# Nanobody substitutions at a histidine kinase interface

The target is a histidine kinase from Alphaproteobacteria, possibly a single domain of it.

Target sequence: MIDWARIAELQQDIGAEDFAELTALFLEEVEGVLDTLSDTARPEALAEQFHFLKGSALNIGFRRLAELCALAEHVAISGQPCGAPIARLRKAYAESKALFLSSEGRRALAG

Starting nanobody, numbered sequentially along the chain: QVQLQESGGGLVQAGDSLRLSCTTSGSIRILLSHGWFRQAPGEEREFGASITSDGRTNYADSVKGRFTISRDNAKNTVYLQMNSLKAEDTAVYYCAASLVGGMYSSDEYPYWGQGTQVTVSS

Predicted starting complex, target first:
């Protein structure tokens, strides 16, 4: 679900204060795109949105979300319906965010 | 929102030089890592060069020694100096940005510009 080692590495690289700011910006931008996803949008537009979400997920260590975004991008490029991929993405994000913000997640990052 | 804007593309002759610029704007208060990618018609987007927030650079073998990536943090601008241009360098050049540096895959860059055309005639 989440690559905690990646997240810890990022925090070490940029510092705790900058990490908190980047995390907040990341979640806001990702949620904005997730809110606008529509299975009736043009395939090219969906593919661009999935590519953004994939890159964002890889950067912050949301591994499951990144995998689903890669699959969704492929579905969009193939011209197949994206309703189910979108639903899976939203669910995976909600689960990853909840885990990231949990006391278990905060404890993993405290070292 | 983070926005990237490329400039400096155009039509040049083989052997010429060209300098591309990528200016970052929006509500971001830290330095990002950047990459330059290029895409010729009918081909996949190809890595050219990258620069980390602390200035470390990497280059694809096809451009090493001819291209130089640099940054001016006061202007929020990243540059690609392209020397000894060849017809095979003809492509749309894209600026990309990410939180994490040193990445070679376009999949790992969430932020992209619109692209600028570089055409090298022989």
């Amino acid at each position: 679900m989440i690559d905690w080692a990646r997240i810890a590495e990022l925090q070490q690289d940029i510092g705790a204060e900058d990490f908190a700011e980047l995390t907040a910006l990341f979640l806001e931008e990702v949620e904005g795109v997730l809110d606008t996803l529509s299975d009736t949008a043009r395939p090219e537009a969906l593919a661009e949105q999935f590519h953004f979400l994939k890159g964002s997920a890889l950067n912050i260590g949301f591994r499951r979300l990144a995998e689903l975004c890669a699959l969704a991008e492929h579905v969009a490029i193939s011209g197949q319906p994206c309703g189910a991929p979108i639903a899976r993405l939203r669910k995976a994000y909600a689960e990853s965010k909840a885990l990231f913000l949990s006391s278990e997640g905060r404890r993993a990052l405290a070292g | 929102q983070v926005q990237l804007q490329e400039s400096g593309g155009g039509l040049v002759q083989a052997g010429d030089s060209l300098r591309l610029s990528c200016t970052t704007s929006g509500s971001i208060r830290i330095l990002l890592s950047h990459g330059w990618f290029r895409q010729a018609p009918g081909e996949e987007r190809e890595f050219g060069a990258s620069i980390t927030s602390d200035g470390r650079t990497n280059y694809a073998d096809s451009v090493k020694g001819r291209f130089t990536i640099s940054r001016d943090n006061a202007k929020n601008t990243v540059y690609l100096q392209m020397n000894s241009l060849k017809a095979e360098d003809t492509a749309v050049y894209y600026c990309a940005a990410s939180l994490v540096g040193g990445m070679y895959s376009s999949d790992e860059y969430p932020y992209w510009g619109q692209g600028t055309q570089v055409t090298v005639s022989s």

All structures and binding changes described here are computational predictions, not measurements.

## CDR3 and the target surface from H51 to N59

In trial 1, D107E+P110K is predicted to bind worse than the starting design. In the binder's CDR3, D107 forms a salt bridge with target K54, and P110 rests against target F52, G55 and S56. The variant cannot be placed reliably. Glutamate keeps the charge but lengthens the side chain, while lysine replaces a compact ring with a flexible, charged chain, so either could disturb the fit.

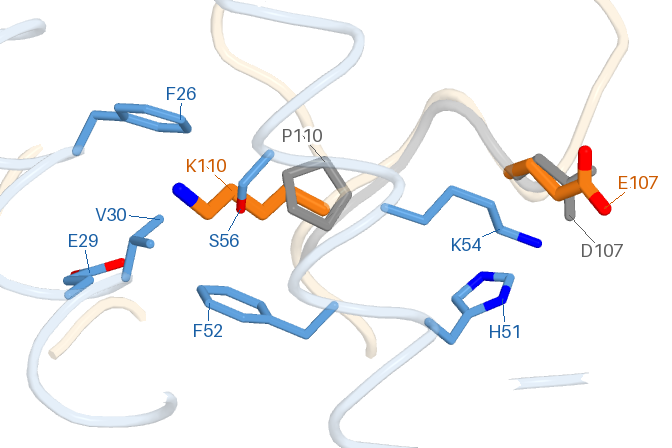
D107E+P110K laid onto the earlier pose near target F52, K54 and S56, with old side chains gray, new ones orange and target residues blue. The close-ups each come from a single predicted structure, whose polar contacts are dashed; the description keeps to bonds found in a majority of the models.

Trial 2, S98V+V100T+D107G+P110F, is disfavored by the calculation. Binder S98 only grazes target N59, to which the V100 backbone hydrogen-bonds. Glycine cannot keep the salt bridge at 107, and phenylalanine may be too large at 110, but no dependable pose emerges to show which matters.

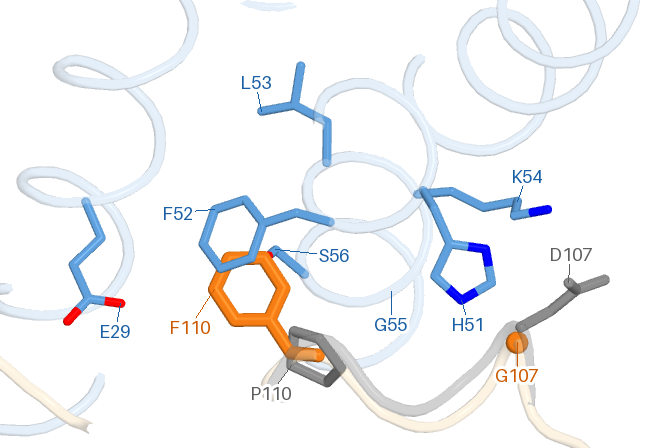
D107G and P110F laid onto the earlier pose near target F52, K54, G55 and S56.

With R29M+S98D+D107S+Y111E in trial 3, predicted affinity is lower. This removes the charges that pair binder R29, in CDR1, with target E21 and binder D107 with target K54. It also replaces Y111, which lies against target F52 and hydrogen-bonds to target E29, with an acid that could repel that glutamate. The binding mode becomes uncertain.

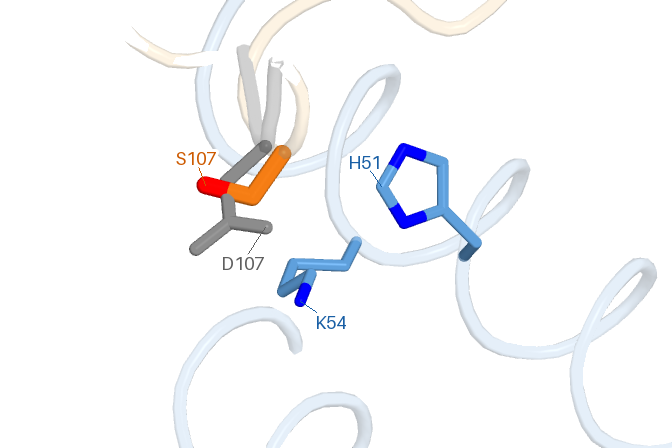
D107S laid onto the earlier pose beside target H51 and K54.

S98Y alone, in trial 4, is predicted to be harmful. The serine makes only slight contact with target N59, yet the tyrosine variant has no well-defined placement. There may be too little room for an aromatic ring at this point in CDR3.

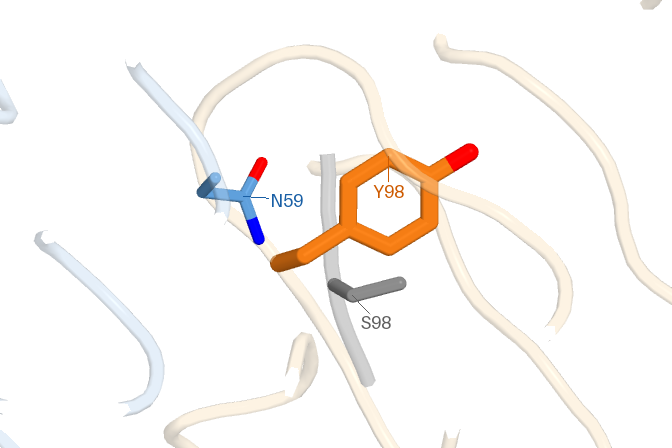
S98Y beside target N59.

## CDR1 and the flanks of CDR3

Trial 5, I30A+S98E+S106P+Y109F, is predicted to be harmless, with about the same binding, and is not carried forward. Shortening binder I30 gives up its packing on target D18 and L22, though binder L31 now reaches that leucine. The P106 backbone gains a hydrogen bond to target H51, while E98 and F109 remain peripheral. The binder's R29 salt bridge and V100 backbone hydrogen bond disappear, so gains and losses may cancel.

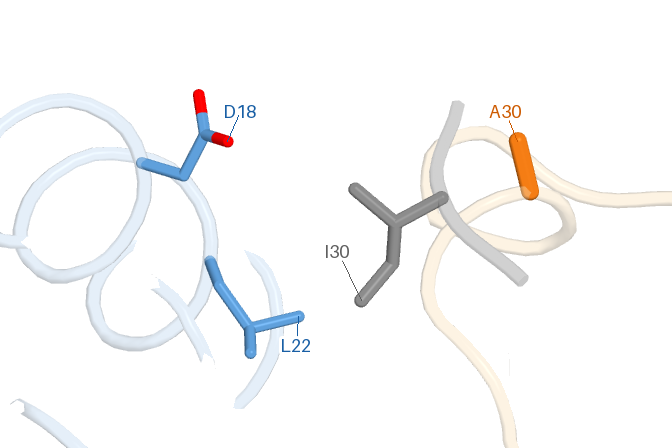
I30A beside target D18 and L22.

S98A+D107Y, in trial 6, is predicted to diminish binding. The variant has no reliable pose. Alanine is a modest change at a marginal contact, whereas tyrosine removes the charge facing target K54, making it the likelier cause.

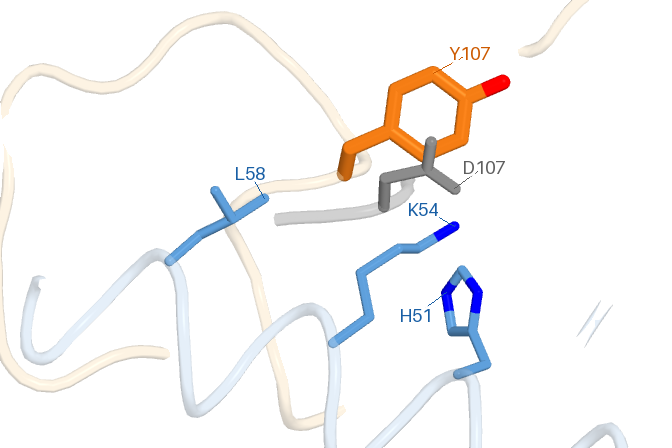
D107Y near target H51, K54 and L58.

In trial 7, R29S is predicted to boost binding and becomes the running best. The salt bridge to target E21 is gone, and serine makes no persistent contact. Binder I30 also leaves target D18 and L22, while binder L31 settles against that leucine. The gain may come from CDR1 rearranging, although the contacts do not clearly explain it.

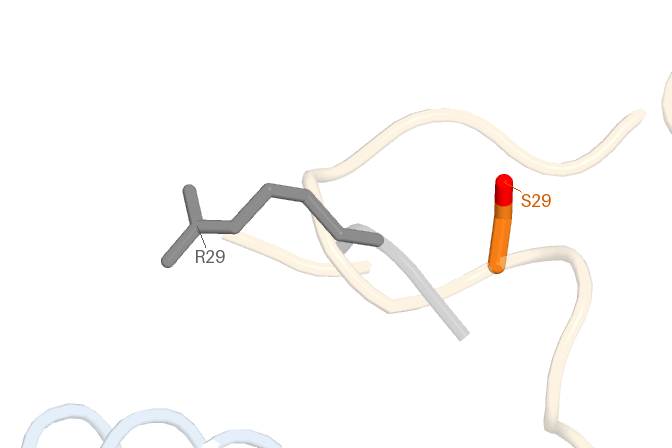
R29S with the old binder laid onto the new pose and no target residue close enough to draw.

## CDR3 residues 98–100 and their neighbors

Trial 8, S98A+L99M, is predicted to bind worse than the running best. Binder L99 sits among target L10, L22, F26 and N59, and its backbone hydrogen-bonds to N59. Methionine keeps all of this and also reaches target I60, while A98 stays marginal. Binder L31, however, shifts from target L22 to D18, a poorer partner for a hydrophobic side chain, which may outweigh the added contact.

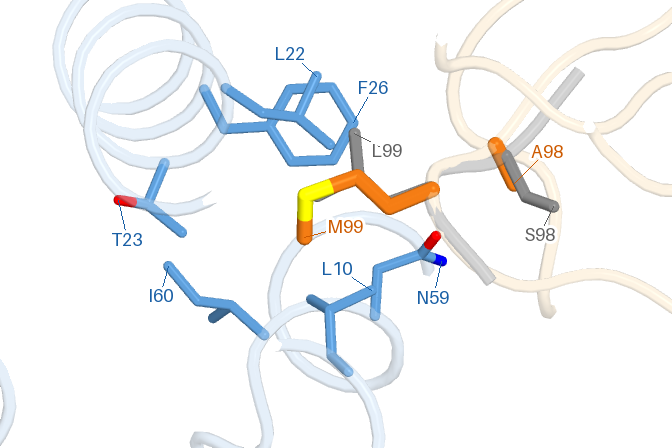
S98A+L99M near target L10, L22, F26, N59 and I60.

Predicted affinity is also lower for L99M+V100A in trial 9. M99 preserves the leucine's contacts, but A100 loses the valine's packing on target R6 and L10 and its backbone hydrogen bond to target N59. A backbone hydrogen bond from binder V2 to target E29 goes too. The smaller side chain plausibly leaves the loop less well seated in this design.

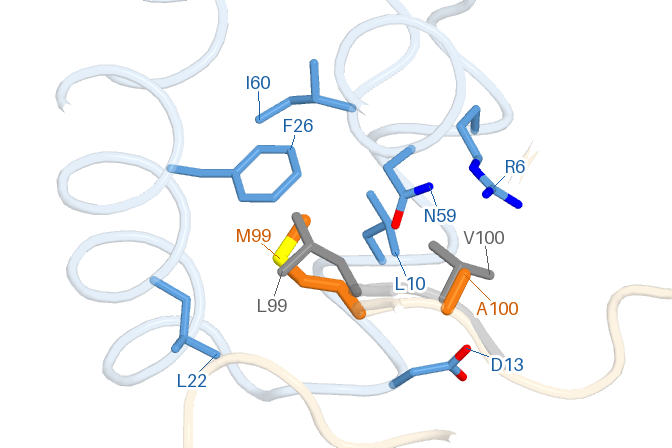
L99M+V100A near target R6, L10, F26 and N59.

Trial 10, S98G+D107Y, is strongly disfavored by the calculation. The acid facing target K54 is again removed, and glycine may loosen CDR3. With no trustworthy pose, the two effects cannot be separated.

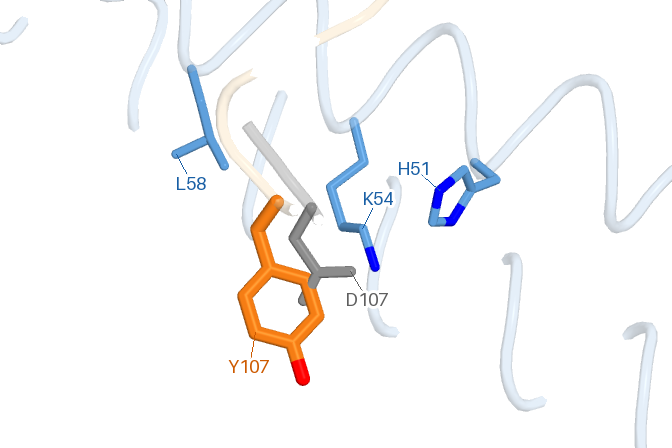
D107Y beside target H51, K54 and L58.

In trial 11, S27T+L31I+L99M+V100A is predicted to be helpful and becomes the running best. Binder S27 only brushes target L25, whereas threonine packs against it and hydrogen-bonds to target E29. Binder I31 and M99 no longer pack on target L22, and binder I28 leaves target L22 and L25, but binder I30 gains target F26. M99 retains target L10, F26 and N59, and binder A100 and P110 now pack on that asparagine. Because L99M+V100A alone is disfavored, the CDR1 pair appears to make the difference, perhaps by reseating that loop.

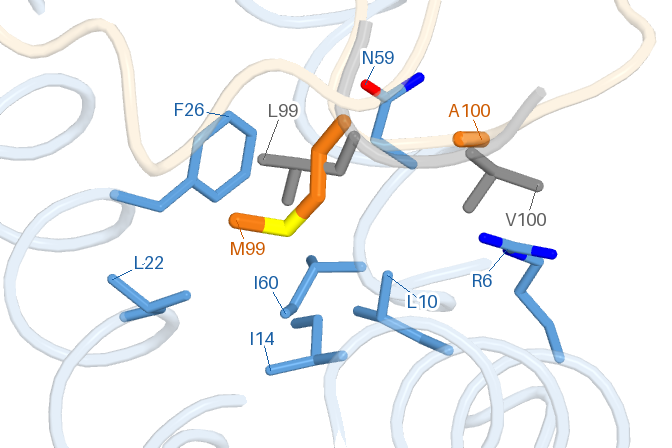
L99M+V100A near target L10, L22, F26 and N59.

## Both loops along the target helices

S29R+M103L, in trial 12, is predicted to bind better and is carried forward. Where serine only skims target L22 and L25, the restored arginine packs on L22 and forms a salt bridge with target E21. Binder residue 103 stays at the fringe of target N59, and binder E108 gains contact with target L58. Set against trial 7, this suggests that the value of arginine depends on the surrounding loop, though M103L may contribute.

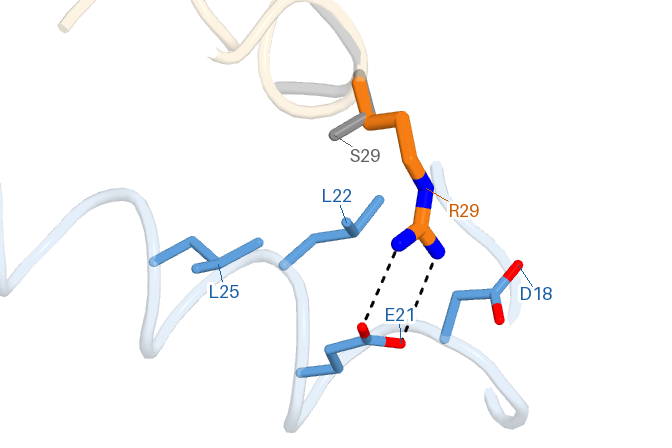
S29R near target D18, E21, L22 and L25.

Trial 13, R29K+S98R+Y109G+P110L, is predicted to diminish binding greatly, and its placement is uncertain. Lysine keeps the charge facing target E21, but arginine adds bulk at 98. Replacing P110, which fits against target F52, G55, S56 and N59, and putting glycine beside it could make this end of CDR3 too flexible.

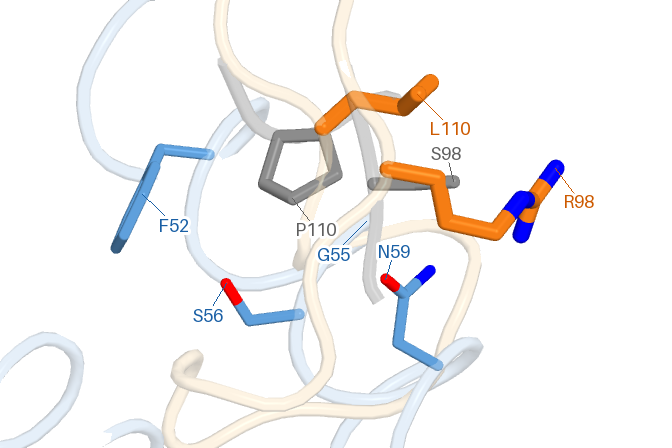
S98R and P110L laid onto the earlier pose near target F52, G55, S56 and N59.

In trial 14, I28T+S98A is favored by the calculation and becomes the running best. Neither residue at binder position 28 holds a lasting contact, and alanine grazes target N59 much as serine does. The contacts do not account for the gain.

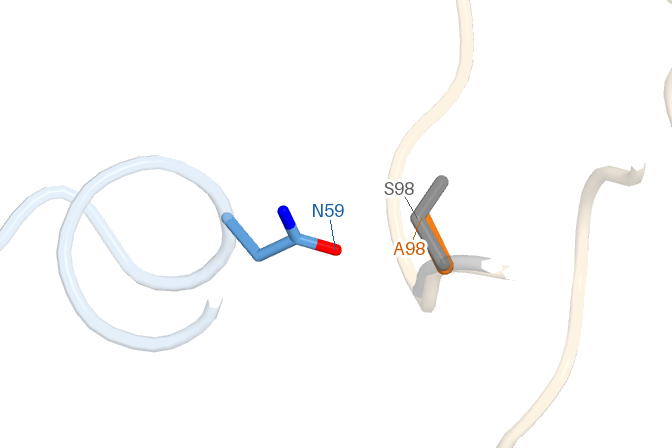
S98A next to target N59.

Predicted affinity is far lower with L103Y+D107G in trial 15. Y103 adds a hydrogen bond to target R6, where leucine only brushes target N59. G107, however, loses the packing and salt bridge with target K54, and the neighboring binder S106 loses a backbone hydrogen bond to target H51. The new bond apparently cannot make up for these losses.

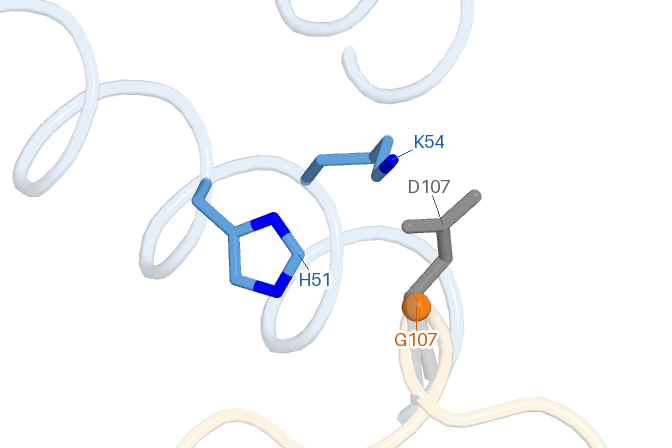
D107G beside target H51 and K54.

M99F, in trial 16, is predicted to be very harmful. Methionine lies against target L10 and F26. Phenylalanine keeps F26 and the backbone bond to target N59, but trades L10 for packing on target L22, L25 and N59. Binder T27 loses its hydrogen bond to target E29, and binder I30 loses target F26, suggesting that the rigid ring displaces CDR1.

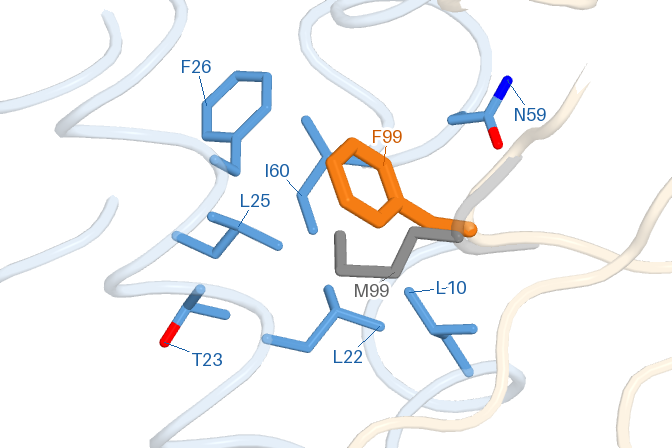
M99F among target L10, L22, L25, F26 and N59.

In trial 17, R29L+Y109K is predicted to bind much worse, with no reliable pose. Leucine cannot form the salt bridge to target E21. Lysine replaces a tyrosine that only grazes target H51 but may support the shape of CDR3. Either substitution could be responsible.

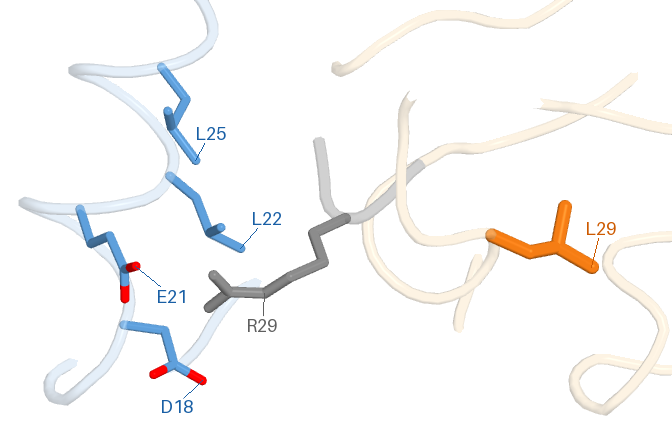
R29L laid onto the earlier pose near target D18, E21, L22 and L25.

## The whole interface

The best design overall comes from trial 14 and carries S27T+I28T+L31I+S98A+L99M+V100A+M103L. It is predicted to bind far better than the starting design, and its modelled interface is well defined.

Final sequence: QVQLQESGGGLVQAGDSLRLSCTTSGTTRIILSHGWFRQAPGEEREFGASITSDGRTNYADSVKGRFTISRDNAKNTVYLQMNSLKAEDTAVYYCAAAMAGGLYSSDEYPYWGQGTQVTVSS

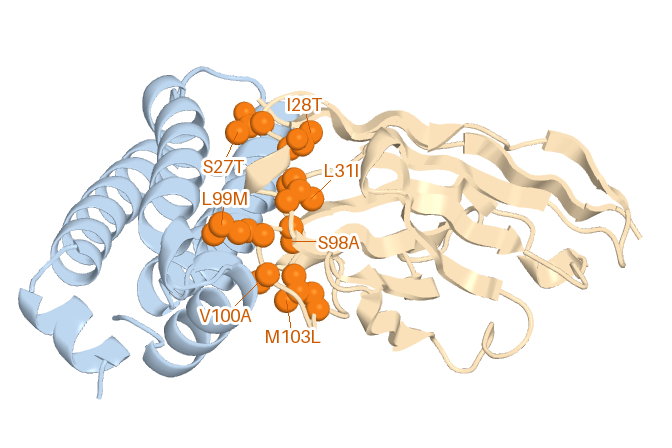
The final complex, with the target pale blue, the binder pale orange and side chains that differ from the start as orange spheres.

The predictions favor hydrophobic cover of target L10, L25 and F26, shared between binder M99 and I30. Leucine or methionine suits position 99, whereas phenylalanine does not. Target N59 takes backbone hydrogen bonds from binder M99, A100 and E108, so the shape of CDR3 probably matters as much as its side chains. Alanine at 100 is favored only alongside the CDR1 substitutions.

Around this center, the favored design places hydrogen-bonding side chains, T27 and Y111, against target E29, which the binder's Q1 backbone also reaches. Y111 adds aromatic packing on target F26 and F52, compact P110 fits against target G55 and S56, and the binder's S106 backbone bonds to target H51. Binder D107 pairs with target K54. Binder R29 pairs with target E21, although its benefit depends on context.

The calculation argues against tyrosine at 98, phenylalanine at 99, and replacing D107 or P110. Every variant that changes either of those last two is disfavored, though always with other substitutions present. Above all, the predictions favor substitutions that let CDR1 and CDR3 sit on the target together over those that add a contact while dislodging a neighbor.